Nanobody variants against a bacterial BrnT family toxin

The binder covers a stretch of β-sheet on a bacterial BrnT family toxin, together with a neighboring lysine-bearing helix. This surface offers open backbone hydrogen-bonding groups among hydrophobic and charged side chains. All structures and binding outcomes described here are computed, and none is measured.

Target sequence: MESIWDEQKNMSNKAKHGVSFETAALVFDDPLHLSMLDRIEGGEERWQTMGMVGNVVVLLVAHTFIEDDGEEVARIISARKATRKERKCYEQGHKETGR

Starting nanobody (VHH) sequence: QVQLVESGGGLVQPGGSLRLSCAASGFTFRDYSMIWVRQAPGKGPEWIAYITVGGNHFRDDSTKGRFTISRDNAKNTLYLQMTSLKPEDTALYYCARFSFDFDDIYYRGPGTQVTVSS

Predicted structure:
Amino acid sequence: MESIWDEQKNMSNKAKHGVSFETAALVFDDPLHLSMLDRIEGGEERWQTMGMVGNVVVLLVAHTFIEDDGEEVARIISARKATRKERKCYEQGHKETGR
Amino acid sequence: QVQLVESGGGLVQPGGSLRLSCAASGFTFRDYSMIWVRQAPGKGPEWIAYITVGGNHFRDDSTKGRFTISRDNAKNTLYLQMTSLKPEDTALYYCARFSFDFDDIYYRGPGTQVTVSS
């Protein structure tokens, strides 16, 4: 999955949350990442993806999907460490595949 | 204007069941993720169950699988099915629109009281 972002947003996200968008993009490399459609506003889908980075931290990444020449690209809007409850949602998500 | 109205609360004995409903109007209900939150006297709000636009649902471990969130987009209604109720479940229960982006609850209803007592 390719990712893009606004560099000014990357800088402010690092200042606010301590997470760079370069690091956030690594959630898509987690084979157990969970992507969820959070909402639709003005026809635009807003997605949330949770994934493990560096085998130690679950990040929550807000993004959209865009198409560029038939390829799906994630446009990262914000990112932060998952809270304890959100980490449990990540763990619950891939445990529920069996029912 | 956005409006959420909860119903289905009441007094129930321990071990009982209730189904809460949340009627939504003033927005395109199917386009938003929704959450149930409870607040007991003297405590802060407590997240209990969340359902996405795509139908993924999550619940807080504190309910231990006793509560199930669901939605009916044709009726613009959110539900919380509660079973095996305990006195510690006594609280005001309200629904809200939720977004991880804001890590915040906004556009909530006034709530419906659930009281579990013998």

Numbering runs sequentially along each chain rather than by an antibody scheme. In the starting model, CDR1 and CDR2 lie along target residues Met36 to Glu41, and CDR3 reaches target Gln48 and Leu60. The binder's framework Asp60 and Asp61 form salt bridges with target Lys85 and Lys88. Each mutant is made from, and compared with, the baseline, meaning the best design so far.

(1) F100P, in CDR3, is strongly disfavored by the calculation. Binder Phe100 rests against target Gln48, Leu60 and Glu86, whereas the proline mutant cannot be placed reliably on the target. Proline removes the aromatic surface and restricts the backbone, and either effect could be responsible. The starting design remains the baseline.

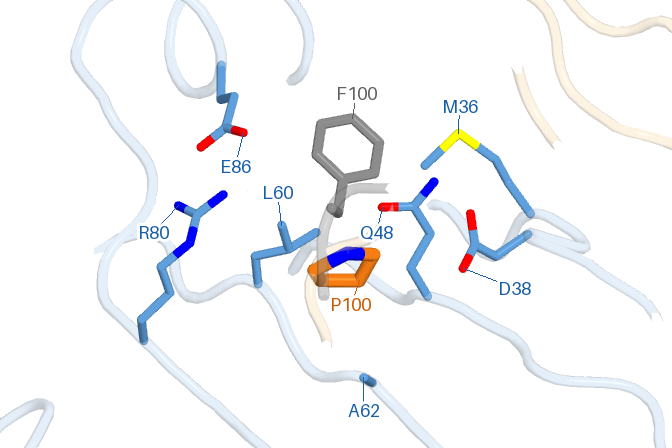
F100P is shown with the old side chain in gray, the new one in orange, and target residues including Gln48, Leu60 and Glu86 in blue. Throughout, dashed lines are the polar contacts of just the one model drawn; the description keeps to bonds found in a majority of the models.

(2) G54N and G55D, made together in CDR2, rank higher. Binder Gly54 only grazes target Leu37, while Asn54 lies against it and hydrogen-bonds to its backbone. Position 55 has no lasting target contact before or after, and binder Trp47 loses its contact with target Cys89. Asn54 seems the likelier contributor, although this mutant does not separate the two. Both mutations enter the baseline.

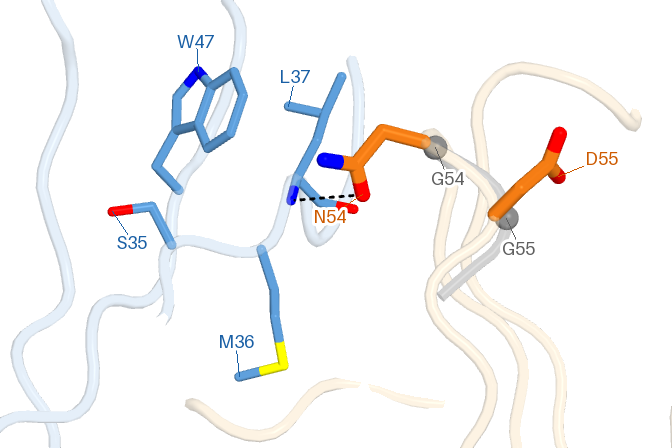
G54N and G55D are shown with target Ser35, Met36, Leu37 and Trp47.

(3) The CDR2 pair T52W and H57A is expected to hurt. Binder Trp52 keeps the threonine's contact with target Met36, reaches Cys89 and hydrogen-bonds to Gln48, while Ala57 gives up faint contacts with target Gln92 and Glu96. Hydrogen bonds appear elsewhere, but binder Asn54 loses its bond to target Leu37, and binder Phe58 leaves target Leu34 and Met36. The bulky indole may displace its neighbors, though H57A could share the blame. Neither mutation is kept.

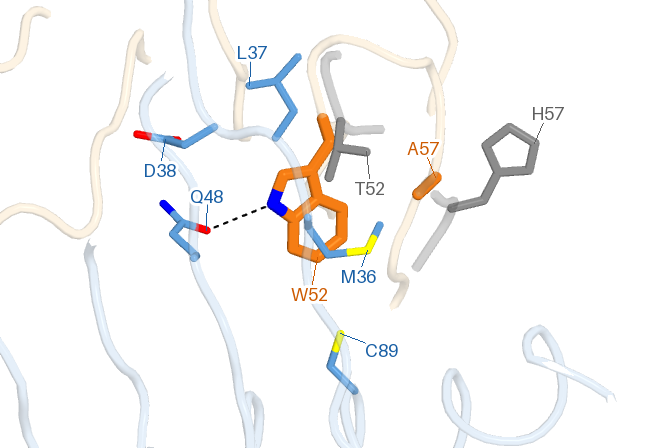
T52W and H57A are shown with target Met36, Gln48 and Cys89.

(4) S33D, in CDR1, ranks far lower and is set aside. Binder Ser33 hydrogen-bonds to the backbone of target Leu37 and Asp38, and also pairs with Asp38 main chain to main chain. With aspartate, no dependable binding arrangement emerges. A carboxylate cannot donate a hydrogen bond as the hydroxyl does, and it may also repel Asp38.

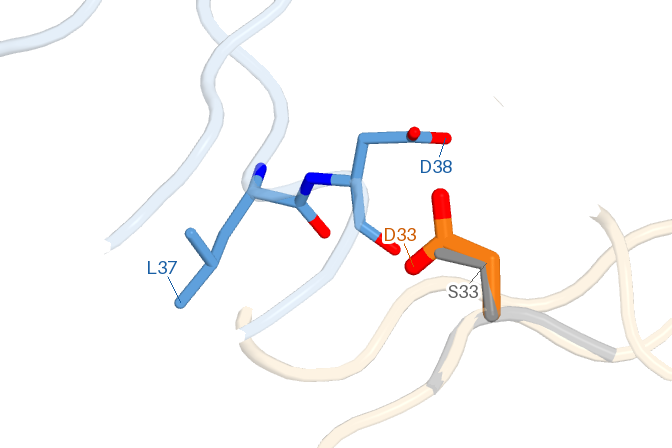
S33D is shown laid onto the earlier design's pose, with target Leu37 and Asp38.

(5) The calculation heavily disfavors D31R, also in CDR1. Binder Asp31 sits against target Ile40 and shares a backbone hydrogen bond with it, but the arginine mutant has no well-defined position on the target. Arginine could in principle make the same backbone bond, so the contacts do not explain the size of the loss. Asp31 stays.

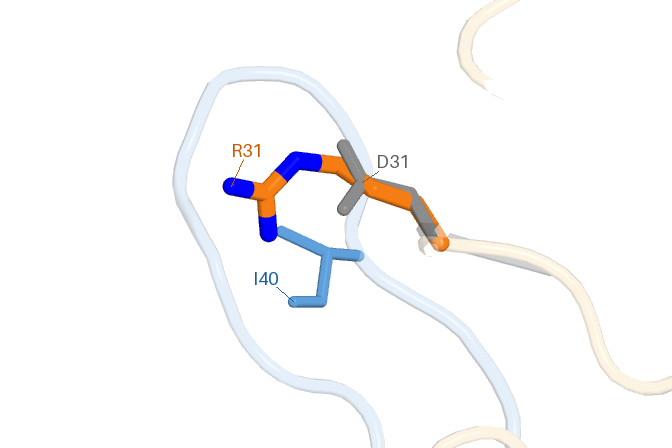
D31R is shown superimposed on the earlier design's pose, with target Ile40.

(6) D31E in CDR1, combined with N54G in CDR2, ranks far below the baseline. The contacts of binder Asp31 with target Ile40 and of binder Asn54 with target Leu37 give way to an uncertain complex. The starting design accommodates Gly54, which casts suspicion on the longer glutamate, but neither mutation is isolated here. Both are dropped.

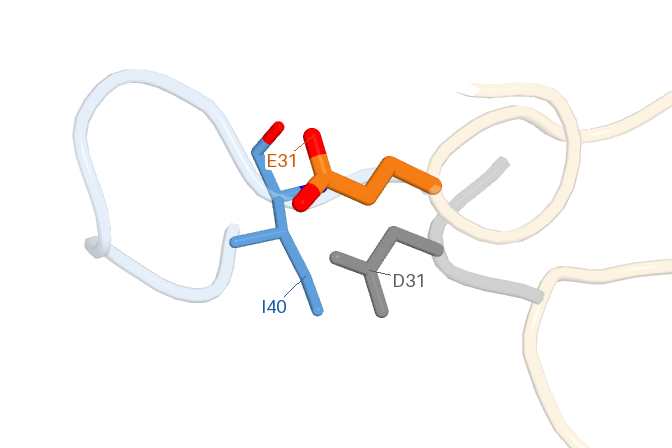
D31E is shown with target Ile40.

(7) S33N is expected to hurt severely. The hydrogen bonds from binder Ser33 to target Leu37 and Asp38 can no longer be traced, because the mutant does not dock convincingly. Asparagine is neutral, so charge alone cannot account for both results at this position. More probably, only a small side chain fits so close to the target backbone. Ser33 is retained.

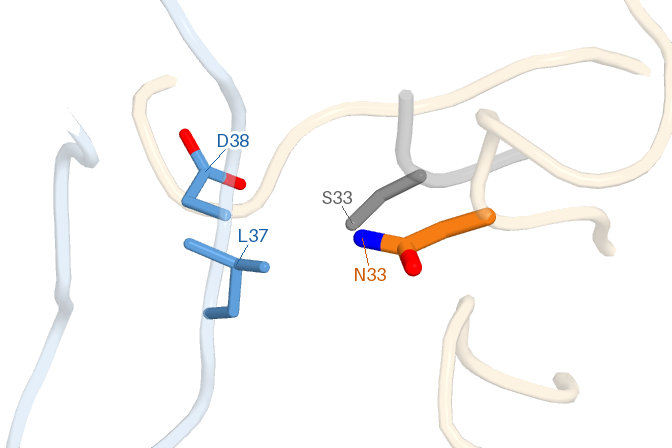
S33N is shown with target Leu37 and Asp38.

(8) With N54F in CDR2, the design ranks much lower, and the baseline stands. Binder Asn54 both touches target Leu37 and bonds to its backbone, whereas the phenylalanine mutant yields no trustworthy complex. The ring has no polar group to replace the amide and may be too large for the site.

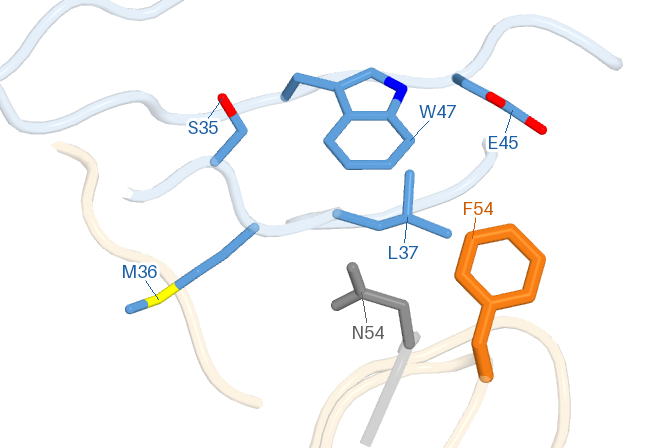
N54F is shown with target Ser35, Met36, Leu37, Glu45 and Trp47.

(9) N56Y, in CDR2, is favored by the calculation. Binder Asn56 only brushes target Leu34, Ser35 and Met36, while Tyr56 settles against Leu34, Met36 and Thr97. In addition, binder Asn54 bonds to the backbone of target Ser35, binder Arg59 forms a salt bridge with target Glu96, and binder Trp47 regains target Cys89. The ring plausibly covers hydrophobic surface that the short amide leaves exposed. Tyr56 is carried forward.

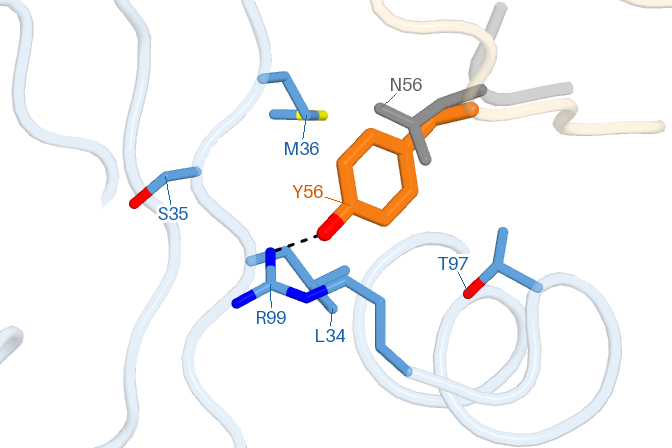
N56Y is shown with target Leu34, Ser35, Met36 and Thr97.

(10) Y56T, at the same position, ranks lower. Threonine maintains none of the tyrosine's contacts with target Leu34, Met36 and Thr97, and the bond from binder Asn54 to target Ser35 disappears. Like asparagine, it appears too short to cover this patch, so the baseline keeps Tyr56.

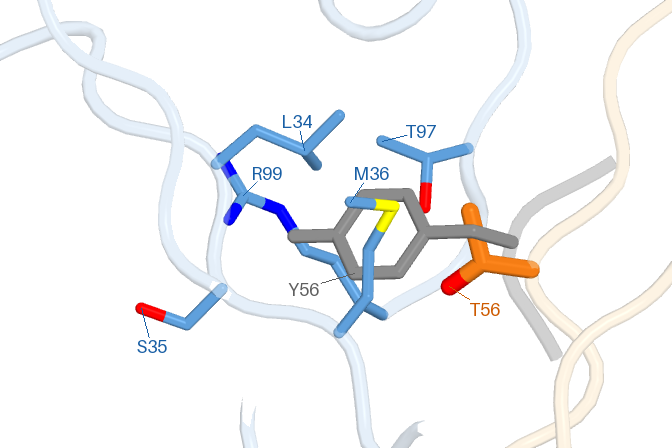
Y56T is shown with target Leu34, Ser35, Met36 and Thr97.

(11) V53S in CDR2 and Y106R in CDR3 are together strongly disfavored. Binder Val53 leans on target Leu37 and pairs with its backbone, while binder Tyr106 is only marginally in contact with target Arg39. The mutant has no reliable placement. Lost hydrophobic contact, repulsion between the arginines, or both could be the cause, and neither mutation is adopted.

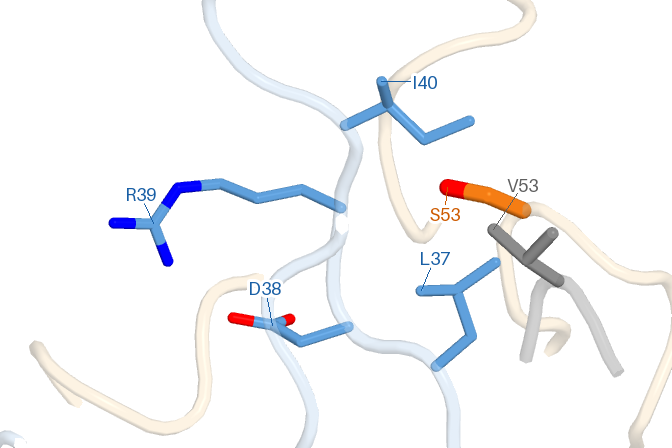
V53S is shown with target Leu37, Asp38, Arg39 and Ile40.

(12) F98P, in CDR3, is expected to help and joins the baseline. Binder Phe98 hardly reaches target Asp38, whereas the backbone of Pro98 hydrogen-bonds to target Arg39. The nanobody shifts, adding contacts from its Ser33 to target Asp38 and from its Trp47 and Asp60 to target Lys85, while giving up contacts with target Leu34 and Gln92. Proline may hold the loop in a suitable shape, although the shift makes a single cause hard to assign.

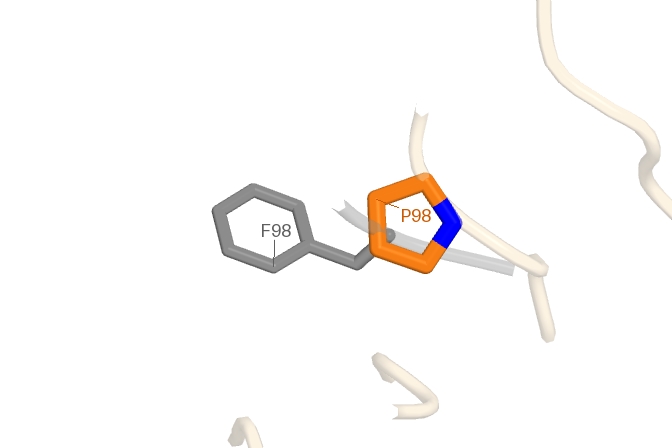
F98P is shown with the old binder laid onto the new pose and no target residue close enough to draw.

(13) The calculation disfavors T52I in CDR2. Both side chains contact target Met36, but with isoleucine, binder Ser33 and Val53 lose their hydrogen bonds to the backbone of target Leu37, and binder Asn54 loses its bond to target Ser35. As may also be true of tryptophan, a larger residue here seems to disturb the neighboring hydrogen bonds. Thr52 stays.

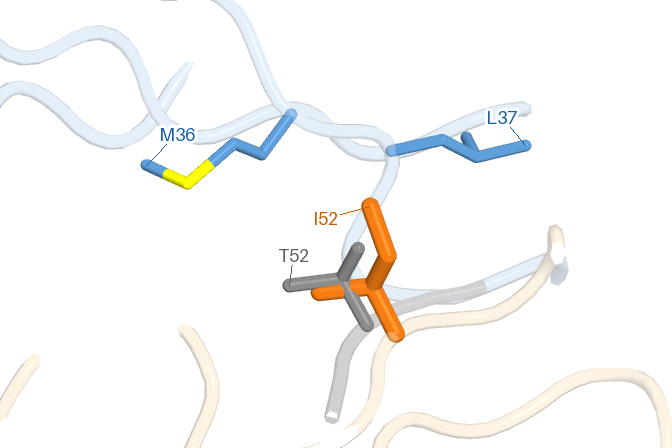
T52I is shown with target Met36 and Leu37.

(14) N54M ranks below the baseline and is not kept. Binder Asn54 bonds to the backbone of target Ser35 and Leu37 and lies against Met36 and Leu37, whereas methionine merely skims Leu37. Binder Ser33 and Val53 also lose their bonds to Leu37, and binder Tyr56 leaves Met36. Together with the phenylalanine result, this suggests that hydrophobic bulk cannot substitute for the amide.

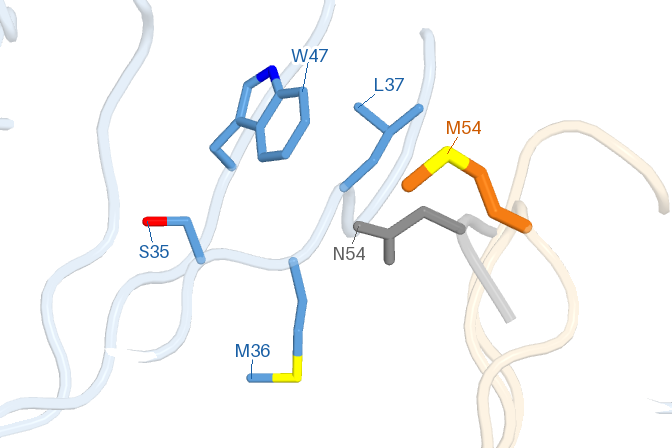
N54M is shown with target Ser35, Met36, Leu37 and Trp47.

(15) V53S, now on its own, is expected to hurt greatly. Binder Ser53 hydrogen-bonds to the backbone of target Leu37, but the valine's packing and main-chain pairing are gone. Binder Ser33 loses its bond to Leu37, and binder Asn54 loses contacts with target Ser35 and Met36. Valine's hydrophobic contact and preference for an extended backbone probably keep this segment aligned. The baseline is unchanged.

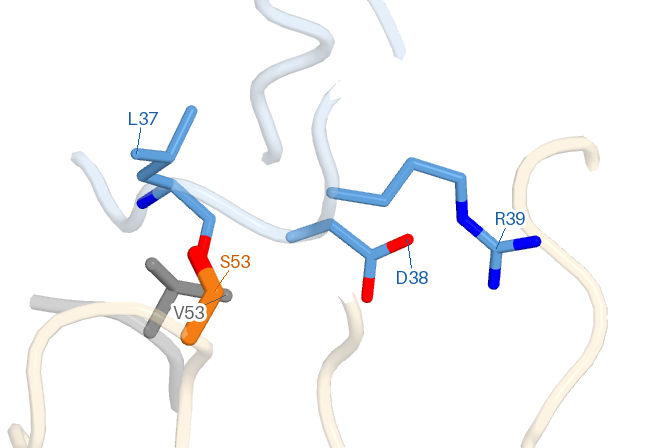
V53S is shown with target Leu37, Asp38 and Arg39.

(16) V53N ranks far lower. Binder Asn53 still rests against target Leu37, yet the main-chain hydrogen bond is lost, along with the same neighboring contacts as with serine. Touching Leu37 therefore seems insufficient, and both results point to a nonpolar, β-branched side chain. Val53 is retained.

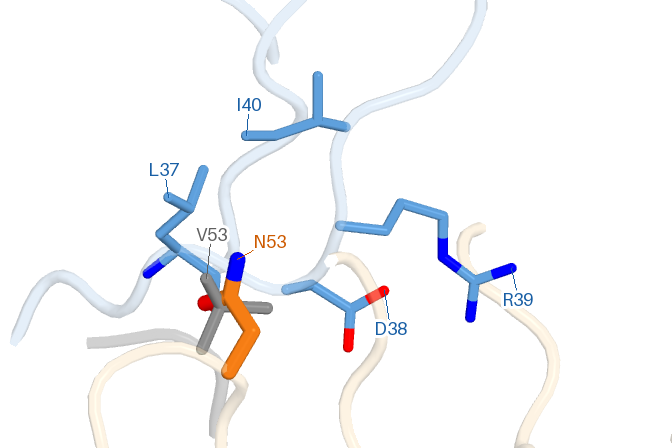
V53N is shown with target Leu37, Asp38, Arg39 and Ile40.

The best design overall is mutant 12, which carries G54N, G55D, N56Y and F98P. It ranks far higher than the starting design, and its interface is predicted with confidence.

Final sequence: QVQLVESGGGLVQPGGSLRLSCAASGFTFRDYSMIWVRQAPGKGPEWIAYITVNDYHFRDDSTKGRFTISRDNAKNTLYLQMTSLKPEDTALYYCARPSFDFDDIYYRGPGTQVTVSS

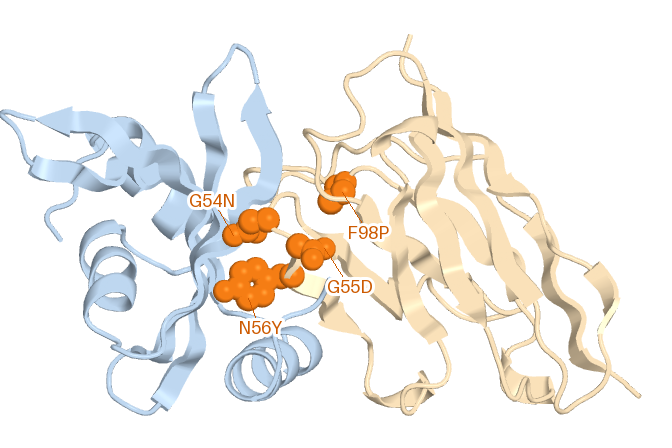
The whole final complex is shown with the target in pale blue, the binder in pale orange, and side chains that differ from the start as orange spheres.

The predictions favor a binder that hydrogen-bonds along the target backbone from Ser35 to Ile40. On the binder, this means aspartate at 31, a small serine at 33, a compact threonine at 52, nonpolar valine at 53 and an asparagine amide at 54. An aromatic residue at 56 is favored over target Met36, while any contribution from binder Asp55 remains unresolved.

In CDR3, proline is favored at 98 but strongly disfavored at 100, where phenylalanine in the final model spreads across target residues including Arg46, Gln48 and Ile77. Binder Phe102 covers the adjoining sheet, and acidic framework residues pair with target Lys85 and Lys88, although no mutant tests these contacts.

The predictions argue against arginine and possibly glutamate at binder position 31, larger side chains at 33 or 52, polar ones at 53, bulky hydrophobic ones at 54 and short ones at 56. Across these variants, new local contacts do not appear to compensate for disturbing the hydrogen bonds along the target strand.